# Reshaping an antibody Fv against a DUF3173 domain

The target is a DUF3173 domain-containing protein from Bacillales.

Target sequence: MRKITVEKTARILNDFNISFTEGAVKSLVQRQLLKTVPLEYEKRRNSKYNFAIPIKTLGDFLRDKGFTDDEIKNALPYGVEI

Starting antibody Fv, with residues numbered sequentially along each chain (H: heavy, L: light): VH: EVQLVESGGGLVQPGGSLRLSCAASGFTFSDSYMHWVRQAPGKGLEWLGEIEVGDGDTDYADSVKGRFTISADTSKNTAYLQMNSLRAEDTAVYYCARALSDSLSQALDYWGQGTLVTVSS VL: DIQMTQSPSSLSASVGDRVTITCRASQDIFDDLAWYQQKPGKAPKLLIYSASSLESGVPSRFSGSGSGTDFTLTISSLQPEDFATYYCQQDWNYPFTFGQGTKVEIK

This is the structural model for those sequences.
Amino acid sequence: MRKITVEKTARILNDFNISFTEGAVKSLVQRQLLKTVPLEYEKRRNSKYNFAIPIKTLGDFLRDKGFTDDEIKNALPYGVEI
Amino acid sequence: EVQLVESGGGLVQPGGSLRLSCAASGFTFSDSYMHWVRQAPGKGLEWLGEIEVGDGDTDYADSVKGRFTISADTSKNTAYLQMNSLRAEDTAVYYCARALSDSLSQALDYWGQGTLVTVSS
Amino acid sequence: DIQMTQSPSSLSASVGDRVTITCRASQDIFDDLAWYQQKPGKAPKLLIYSASSLESGVPSRFSGSGSGTDFTLTISSLQPEDFATYYCQQDWNYPFTFGQGTKVEIK
Repeated sequence: MRKITVEKTARILNDFNISFTEGAVKSLVQRQLLKTVPLEYEKRRNSKYNFAIPIKTLGDFLRDKGFTDDEIKNALPYGVEI
Repeated sequence: EVQLVESGGGLVQPGGSLRLSCAASGFTFSDSYMHWVRQAPGKGLEWLGEIEVGDGDTDYADSVKGRFTISADTSKNTAYLQMNSLRAEDTAVYYCARALSDSLSQALDYWGQGTLVTVSS
Repeated sequence: DIQMTQSPSSLSASVGDRVTITCRASQDIFDDLAWYQQKPGKAPKLLIYSASSLESGVPSRFSGSGSGTDFTLTISSLQPEDFATYYCQQDWNYPFTFGQGTKVEIK
């Protein structure tokens, strides 16, 4: 399952003018508006957080915000399915 | 210790087929991302494709899409590159490599020794 | 596809020199850049991942910097074993393209 860090998610959502900080991404997660998967201890070298956001989940979130399939595919890696 | 060992290279005629194997040891293969990279003689590195071993998801470079297929057999800890409709420009050393599993990065931290494929009449 | 352009294509240097190699991406790749060293007849070896993180077992004279589109590999004091070809690779999006390589030769 392809996933990205909270850090990269914050930068992407900033590009969509949805949120501007890692703290804002954490708030979305805490409010269950953005679902996550755990990052195991061995898999956290590039992130301060013990969870990551699946690419599909981020794509679904952006689609629910009303962004087009083309806008989402241009912003996300790995050929996200919508 | 992590080890990757490619095999199956050799001489093949244009239009022919060849299957390369990448035997893996020293890590949890089913949690890994395995990549294939080739290098034509005297040339640079060319990424060919990858497989997420756990779910079988693959992606390919346009230069090989439709001709090459990546697969994995978790019972044998082995990744495969099936090459069909081979052309002279497919002549290269073929490497398998493992992505960093703990960083969400696809940087390639372990590589096999490579296996030579020569496509010639 | 994201094109990766290395500069220079080759250079000559003496032992002890500071060597700088650059890599430019055709679009923003964040910090998703790796550097590899390859010696003749050998597989590439990972030096740097995530633009600036040193891979385990790699000498500290190697360092990486940059983000976005412009990246640099630096060898602070070139050693005899550092004469090799160096490649960058982006791992932000498929296909995970390499730069064309930079050959570092003895002057």

Every structure and outcome described here was computed by a prediction model, and none has been confirmed by experiment.

## Trial 1: L:Tyr49Trp

L:Tyr49 is a framework residue next to CDR-L2. In the starting design it made only slight contact with target residues Arg45 and Asn46. This edit exchanged it for Trp, a larger aromatic residue.

The calculation ranked the two sequences about level, so Tyr49 stayed. Trp49 lay more firmly against Arg45, but it brought no charge to pair with that basic side chain, which may be why the added contact counted for little.

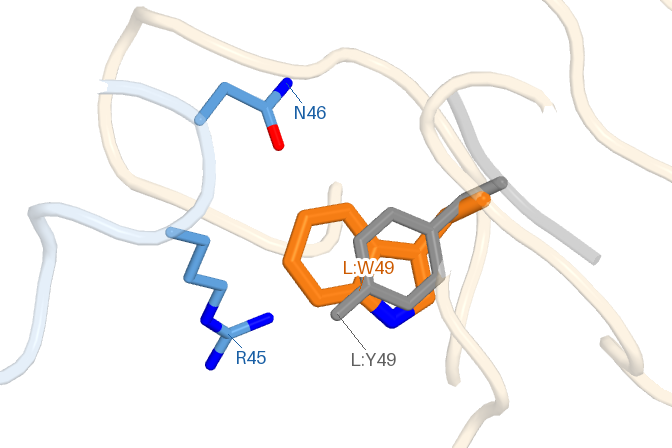
Close-up of L:Tyr49Trp, with the old side chain in gray, the new one in orange, and target residues Arg45 and Asn46 in blue. Throughout, dashed lines are the polar contacts of just the one model drawn; the text follows the consensus of the predictions, so the two can differ.

## Trial 2: H:Ser103Thr/L:Asp31Leu

H:Ser103, in CDR-H3, grazed target Lys43, and L:Asp31, in CDR-L1, grazed target Lys8. The first edit added a methyl group to a small polar residue. The second replaced an acid with an oily side chain.

The pair was disfavored by the calculation, and the parent sequence was kept. The model did not place either new side chain reliably, so the contacts explain little. Leu31 could no longer offer a negative charge to Lys8, a plausible part of the loss, but the two edits were not separated.

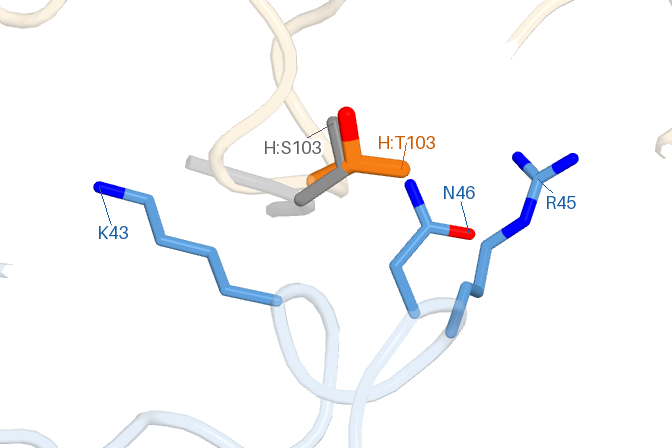
Close-up of H:Ser103Thr beside target residues Lys43, Arg45 and Asn46.

## Trial 3: L:Tyr94Pro

L:Tyr94, in CDR-L3, hydrogen-bonded to target Arg2 and packed against target Tyr78. The edit put Pro in its place.

This version was expected to be a weaker binder than the parent sequence, and Tyr94 was retained. Pro94 still rested on Tyr78, and L:Trp92 picked up contact with target Ile12, but the hydrogen bond to Arg2 was gone, as was a salt bridge from H:Glu50 to the same residue. Pro has neither an aromatic ring nor a hydroxyl, which probably accounts for at least some of the drop.

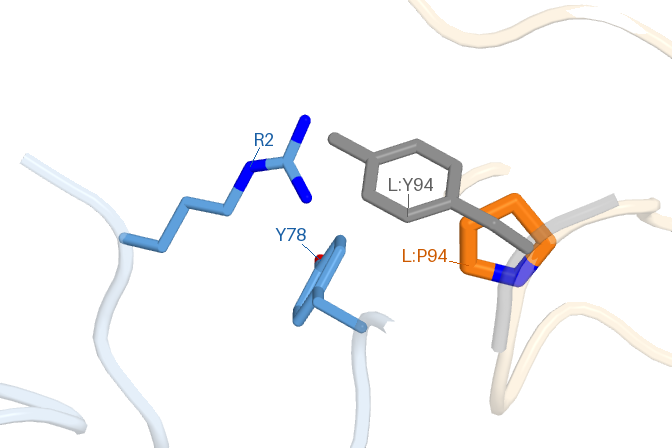
Close-up of L:Tyr94Pro with target residues Arg2 and Tyr78.

## Trial 4: H:Leu100Glu/L:Asn93His

H:Leu100, in CDR-H3, had no steady contact with the target. L:Asn93, in CDR-L3, packed against target Pro77, and its side chain hydrogen-bonded to the backbone of Tyr78. The edits introduced an acid at the first position and an imidazole ring at the second.

Predicted affinity rose, and both edits were carried forward into a new parent sequence. Glu100 formed a salt bridge with target Arg45. His93 reached across Asn74, Pro77, Tyr78 and Gly79 and hydrogen-bonded to the backbone of Leu76, while neighboring L:Trp92 gained contacts with Ala75, Leu76 and Tyr78. Some heavy-chain packing on Arg2 and Ile4 was lost. New charge pairing and a broader ring surface could both have helped, but this trial cannot apportion the gain.

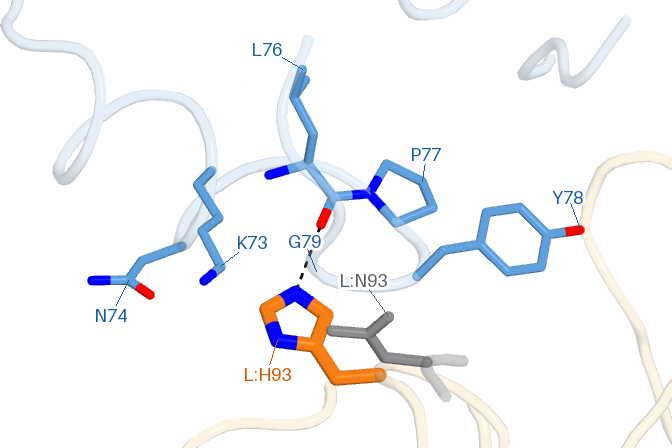
Close-up of L:Asn93His with target residues Lys73, Asn74, Leu76, Pro77, Tyr78 and Gly79.

## Trial 5: L:His93Ser

This edit took the newly installed L:His93, with its packing on Asn74, Pro77, Tyr78 and Gly79 and its hydrogen bond to the backbone of Leu76, and replaced it with Ser.

The variant ranked far lower than the parent sequence, and His93 was kept. Ser93 only brushed Tyr78, and the binder shifted on the target. H:Tyr33, H:Leu104 and L:Tyr49 found new contacts, while L:Trp92 lost Ala75 and L:Tyr94 lost Val80. Ser is probably too small to cover the surface that His had filled.

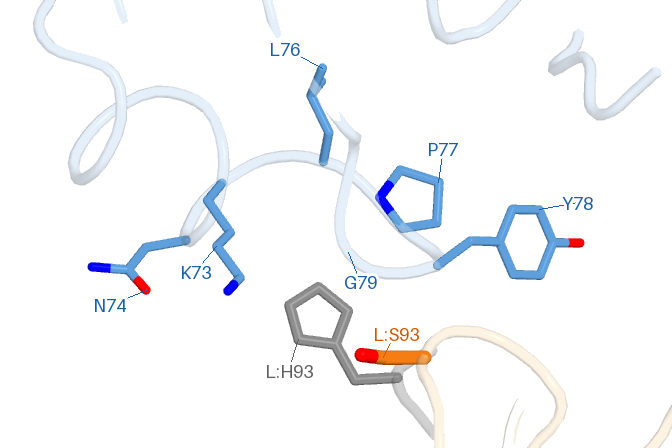
Close-up of L:His93Ser with target residues Lys73, Asn74, Leu76, Pro77, Tyr78 and Gly79.

## Trial 6: H:Glu50Met/L:Tyr94Arg

H:Glu50, in CDR-H2, held a salt bridge with target Arg2. L:Tyr94 hydrogen-bonded to Arg2, packed against Arg2, Tyr78 and Val80, and paired backbone to backbone with Tyr78. One edit replaced the acid with Met, and the other replaced the aromatic residue with Arg.

The calculation disfavored the combination, leaving the parent sequence unchanged. Met50 made no steady contact. Arg94 kept the backbone pairing and added a side-chain hydrogen bond to the backbone of Tyr78, but the packing disappeared. H:Glu100 gained a salt bridge with Lys43, evidently without making up the difference. Loss of the Tyr94 ring is a likely contributor, though the effect of Glu50Met cannot be separated from it.

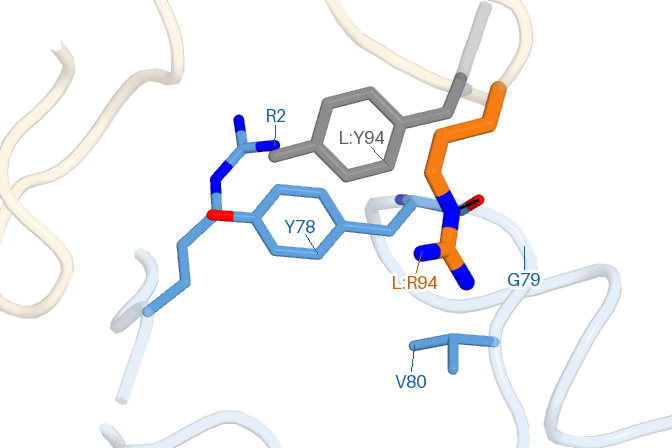
Close-up of L:Tyr94Arg with target residues Arg2, Tyr78, Gly79 and Val80.

## Trial 7: H:Gln106His

H:Gln106 sits in CDR-H3, where it packed against target Tyr78. The edit swapped its amide side chain for an imidazole.

Predicted affinity was essentially unchanged, and Gln106 remained. His106 kept the packing and added a hydrogen bond to Tyr78. Both side chains are polar and can lie against an aromatic ring, which may explain the tie. The contacts do not show why the extra hydrogen bond brought no benefit.

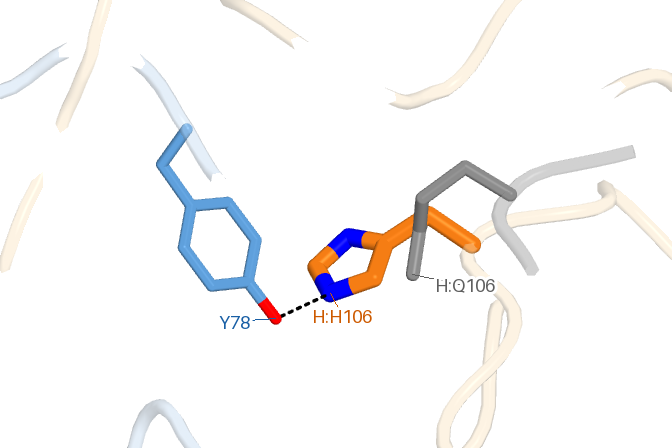
Close-up of H:Gln106His beside target residue Tyr78.

## Trial 8: L:His93Gly/L:Phe96Leu

Both edits fell in CDR-L3. L:His93 had the broad contacts described above, and L:Phe96 packed against target Tyr78. Gly removed the side chain at 93, and Leu replaced an aromatic ring with a branched aliphatic group at 96.

The double variant ranked lower, so neither edit was adopted. Gly93 made only slight contact with Tyr78, Leu96 had no steady contact, and the binder shifted, with L:Trp92 again losing Ala75. The missing His side chain fits the earlier result with Ser93, but the share due to Phe96Leu is unknown.

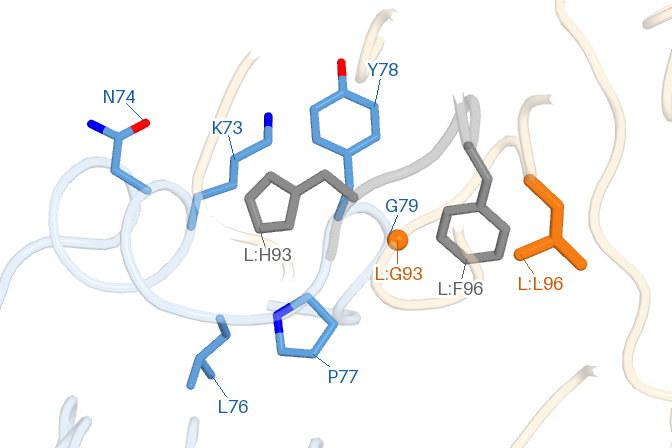
Close-up of L:His93Gly and L:Phe96Leu with target residues Lys73, Asn74, Leu76, Pro77, Tyr78 and Gly79.

## Trial 9: H:Ser103Asp

In the current parent sequence, H:Ser103 had no steady contact with the target. The edit placed an acidic side chain there.

The calculation saw no meaningful difference, and Ser103 stayed. Asp103 found no steady partner either, so its negative charge apparently went unused.

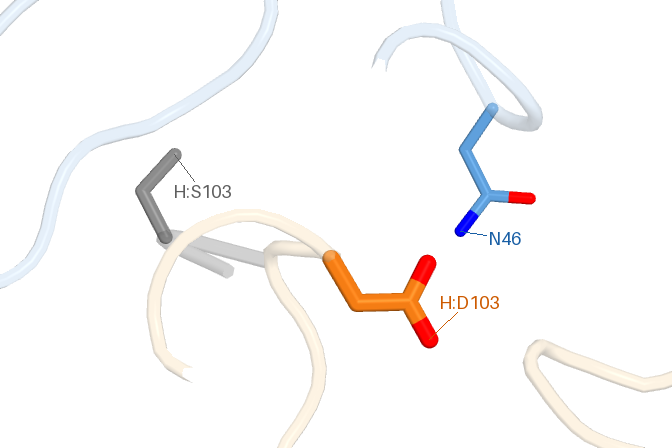
Close-up of H:Ser103Asp near target residue Asn46, with the old binder laid onto the new pose.

## Trial 10: L:Tyr94Leu

L:Tyr94 still combined a hydrogen bond to Arg2, packing on Arg2, Tyr78 and Val80, and backbone pairing with Tyr78. Here Leu replaced it, keeping an oily character without the ring or hydroxyl.

The edited antibody was expected to be a weaker binder, and Tyr94 was kept. Leu94 retained only its packing on Tyr78. The binder shifted, H:Glu52 lost its hydrogen bond to the backbone of Met1, and L:Trp92 and L:His93 each lost a contact, outweighing several heavy-chain gains. Greasiness alone seems not to replace an aromatic, polar-tipped side chain here.

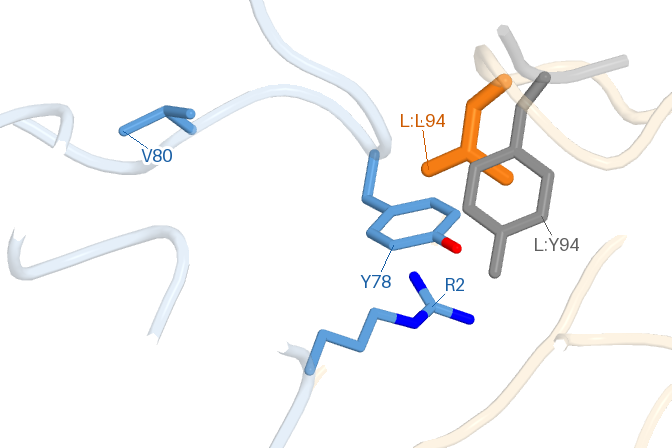
Close-up of L:Tyr94Leu with target residues Arg2, Tyr78 and Val80.

## Trial 11: L:Asp31Trp/L:Phe96Tyr

L:Asp31 made slight contact with target Lys8, and L:Phe96 packed against target Tyr78. The edits put a large aromatic residue at 31 and added a hydroxyl to the ring at 96.

Predicted affinity fell sharply, and the parent sequence was retained. Trp31 did pack against Lys8 and Asn46, and Tyr96 hydrogen-bonded to Arg2 but no longer packed on Tyr78. With the binder shifted, H:Glu50 lost its salt bridge to Arg2, and L:Trp92 lost Ala75 and Leu76. Removing the acid facing Lys8 may have contributed, but the trial does not show which edit did more harm.

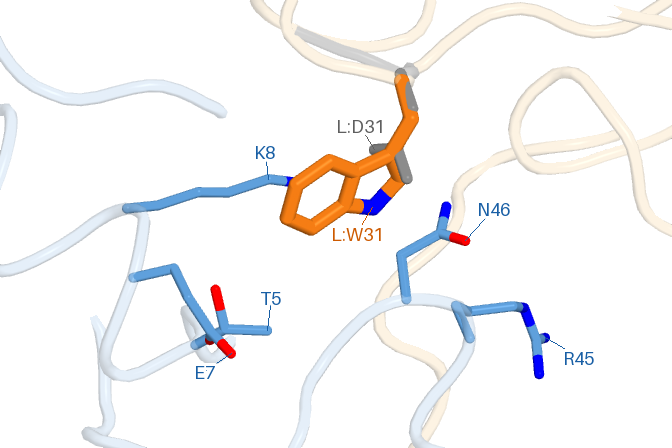
Close-up of L:Asp31Trp with target residues Thr5, Glu7, Lys8, Arg45 and Asn46, with the old binder laid onto the new pose.

## Trial 12: L:Tyr49Glu

L:Tyr49 now packed against target Arg45. The edit replaced its aromatic ring with a shorter, negatively charged side chain.

The calculation favored this version, and Glu49 entered the parent sequence. It kept contact with Arg45 and added a salt bridge. The binder also shifted: H:Tyr33 gained hydrogen bonds to the Met1 backbone and to Tyr78, and H:Ser103 paired with Lys3 through its backbone, while H:Glu50 and L:Tyr94 lost their polar contacts with Arg2. Opposite charge at Arg45 is the simplest explanation, and it agrees with the lack of gain from uncharged Trp49.

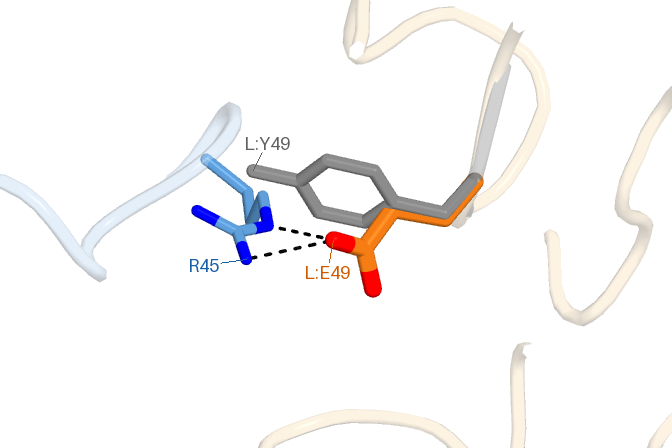
Close-up of L:Tyr49Glu beside target residue Arg45, with the old binder laid onto the new pose.

## Trial 13: L:His93Ser

The exchange at L:93 was repeated in the new parent sequence, where His93 hydrogen-bonded to the backbones of Asn74 and Leu76 and packed against Asn74, Pro77, Tyr78 and Gly79.

Ser again ranked far lower, and His93 was kept. Its contact shrank to a light touch on Tyr78. New hydrogen bonds to Lys3 and Asn46 appeared elsewhere, but H:Asp102 lost its salt bridge with Lys3 and H:Tyr33 its hydrogen bond to Tyr78. Ser's small size remains the likeliest reason, now in two different backgrounds.

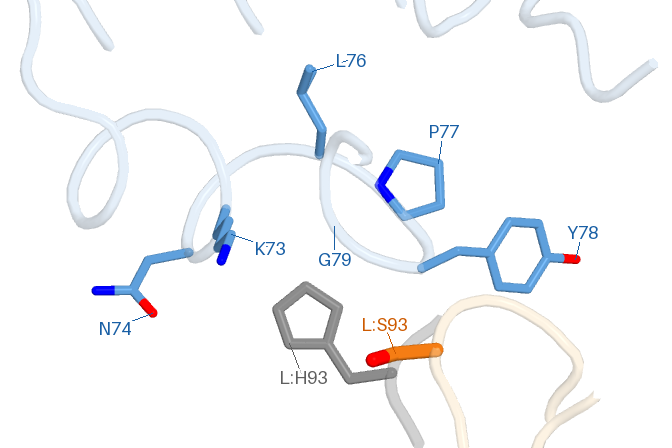
Close-up of L:His93Ser in the Glu49 background, with target residues Lys73, Asn74, Leu76, Pro77, Tyr78 and Gly79.

## Trial 14: H:Asp102Tyr/L:Ser53Lys

H:Asp102, in CDR-H3, packed against target Lys3 and formed a salt bridge with it. L:Ser53, in CDR-L2, packed against target Arg45. The edits exchanged the acid for an aromatic residue and the small polar residue for a basic one.

The pair ranked lower than the parent sequence, and neither edit was carried forward. Tyr102 made only light contact with Met1 and Lys3, and Lys53 did the same with Glu42, Lys43 and Asn46. Hydrogen bonds from H:Tyr33 and H:Ser103 were also lost. Both edits made the binder less negative near basic target residues, a plausible cause that leaves their individual effects unresolved.

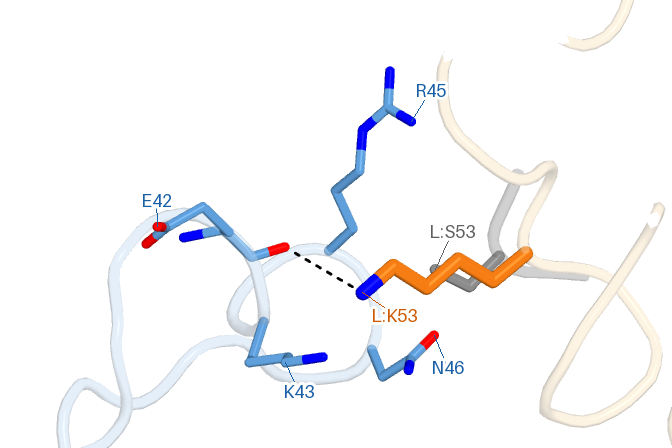
Close-up of L:Ser53Lys with target residues Glu42, Lys43, Arg45 and Asn46.

## Trial 15: L:Glu49Tyr/L:Asp91Gly

L:Glu49 packed against Arg45 and held its salt bridge. L:Asp91, in CDR-L3, hydrogen-bonded to target Arg2 through its backbone. One edit restored Tyr at 49, and the other removed the side chain at 91.

This variant was expected to bind less strongly, so Glu49 and Asp91 stayed. Tyr49 kept the packing but not the salt bridge, and Gly91 had no steady contact. H:Asp57 gained a salt bridge with Arg2, while H:Tyr33, H:Ser103 and H:Leu104 each lost a hydrogen bond. Losing the charge pair at Arg45 fits the earlier gain from Glu49, although Asp91Gly may also have contributed.

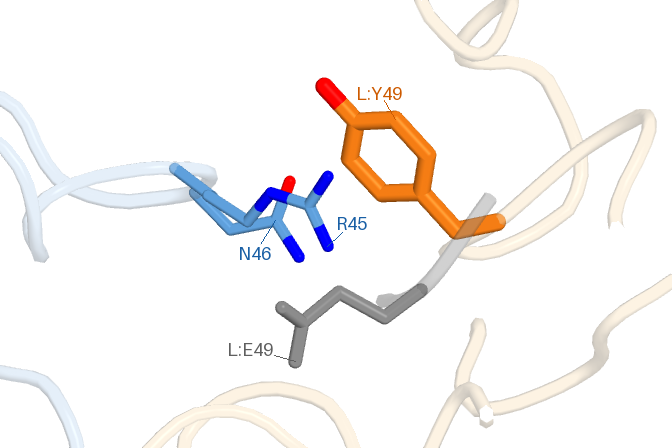
Close-up of L:Glu49Tyr with target residues Arg45 and Asn46.

## Trial 16: H:Leu104Ile

H:Leu104, in CDR-H3, packed against target Lys3, Thr5, Leu39 and Arg45, and its backbone hydrogen-bonded to Arg2. The edit changed only where the aliphatic side chain branches.

Ile104 ranked higher, and it joined the parent sequence. It kept every one of those contacts, and the one gain elsewhere was a hydrogen bond from the backbone of L:Ser50 to Asn46. The contacts therefore do not clearly explain the improvement. A slightly better fit of the branched side chain is possible but unproven.

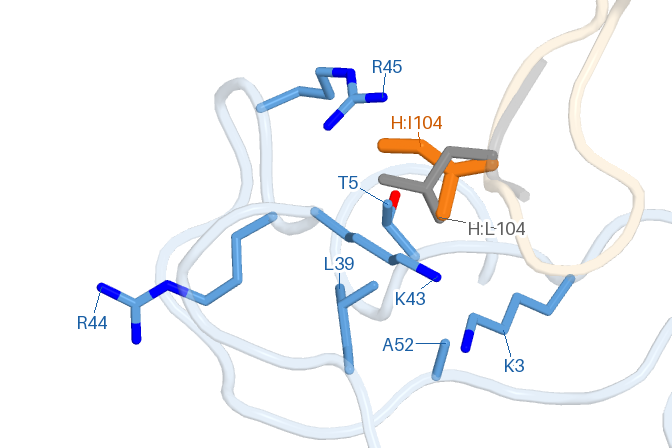
Close-up of H:Leu104Ile with target residues Lys3, Thr5, Leu39, Lys43, Arg44, Arg45 and Ala52.

## Trial 17: H:Gln106Glu

H:Gln106 now both hydrogen-bonded to target Tyr78 and packed against it. The edit replaced its neutral amide with a similarly sized acid.

The calculation disfavored the change, and Gln106 was retained. Glu106 kept the packing and formed a salt bridge with Arg2, and H:Glu50 and H:Tyr33 also turned toward Arg2. In exchange, the hydrogen bonds from Gln106 and H:Tyr33 to Tyr78 were lost, along with those from H:Tyr33 and H:Glu52 to the Met1 backbone. Charge at 106 seems to have favored Arg2 at the expense of a better set of polar contacts.

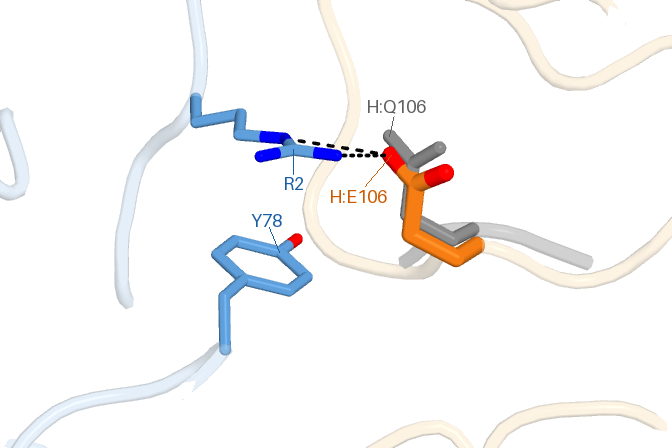
Close-up of H:Gln106Glu with target residues Arg2 and Tyr78.

## The final design

The final design carries H:Leu100Glu, H:Leu104Ile, L:Tyr49Glu and L:Asn93His. It ranked far higher than the starting antibody, and the model was confident in its predicted interface.

Final antibody Fv: VH: EVQLVESGGGLVQPGGSLRLSCAASGFTFSDSYMHWVRQAPGKGLEWLGEIEVGDGDTDYADSVKGRFTISADTSKNTAYLQMNSLRAEDTAVYYCARAESDSISQALDYWGQGTLVTVSS VL: DIQMTQSPSSLSASVGDRVTITCRASQDIFDDLAWYQQKPGKAPKLLIESASSLESGVPSRFSGSGSGTDFTLTISSLQPEDFATYYCQQDWHYPFTFGQGTKVEIK

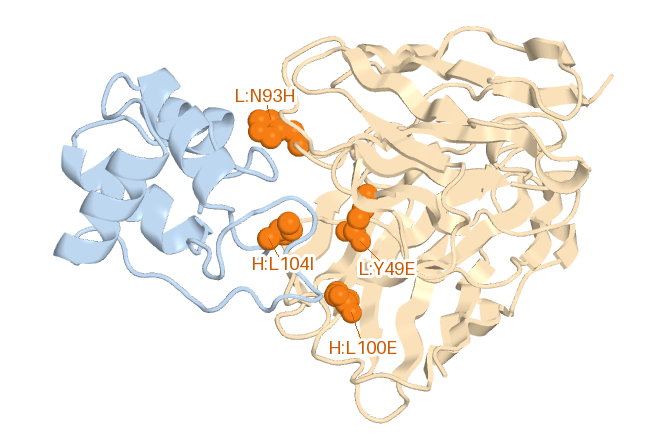
The whole final complex, with the target in pale blue, the binder in pale orange, and the side chains that differ from the start as orange spheres.

## What this target wants from a binder

The predictions favor a light chain that grips the target's Asn74–Val80 stretch. His at L:93 has the strongest support, since Ser ranked far lower in two backgrounds. L:Tyr94 should keep its aromatic ring: Pro and Leu each ranked lower alone, and Arg did so alongside another edit. Phe at L:96 looks preferable to Leu or Tyr, but both were tested only in pairs. L:Trp92 makes extensive contacts here and was never varied.

Around the target's basic residues, acids are favored where they can pair directly. Glu at L:49, facing Arg45, is the clearest case. H:Asp102, near Lys3 and Lys43, and L:Asp31, near Lys8, are probably worth keeping, though their replacements were tested only in combinations. Negative charge is not useful everywhere: Asp at H:103 changed nothing, and Glu at H:106 ranked lower. H:Glu100 arrived with L:His93 and has no steady contact in the final model, so its value remains uncertain.

On the heavy chain, H:104 suits a compact aliphatic side chain against Lys3, Thr5, Leu39 and Arg45, with Ile preferred to Leu. H:106 suits a neutral polar residue such as Gln beside Tyr78, with His about equal. The changes to avoid are small residues at L:93, loss of the ring at L:94, and loss of the acid at L:49.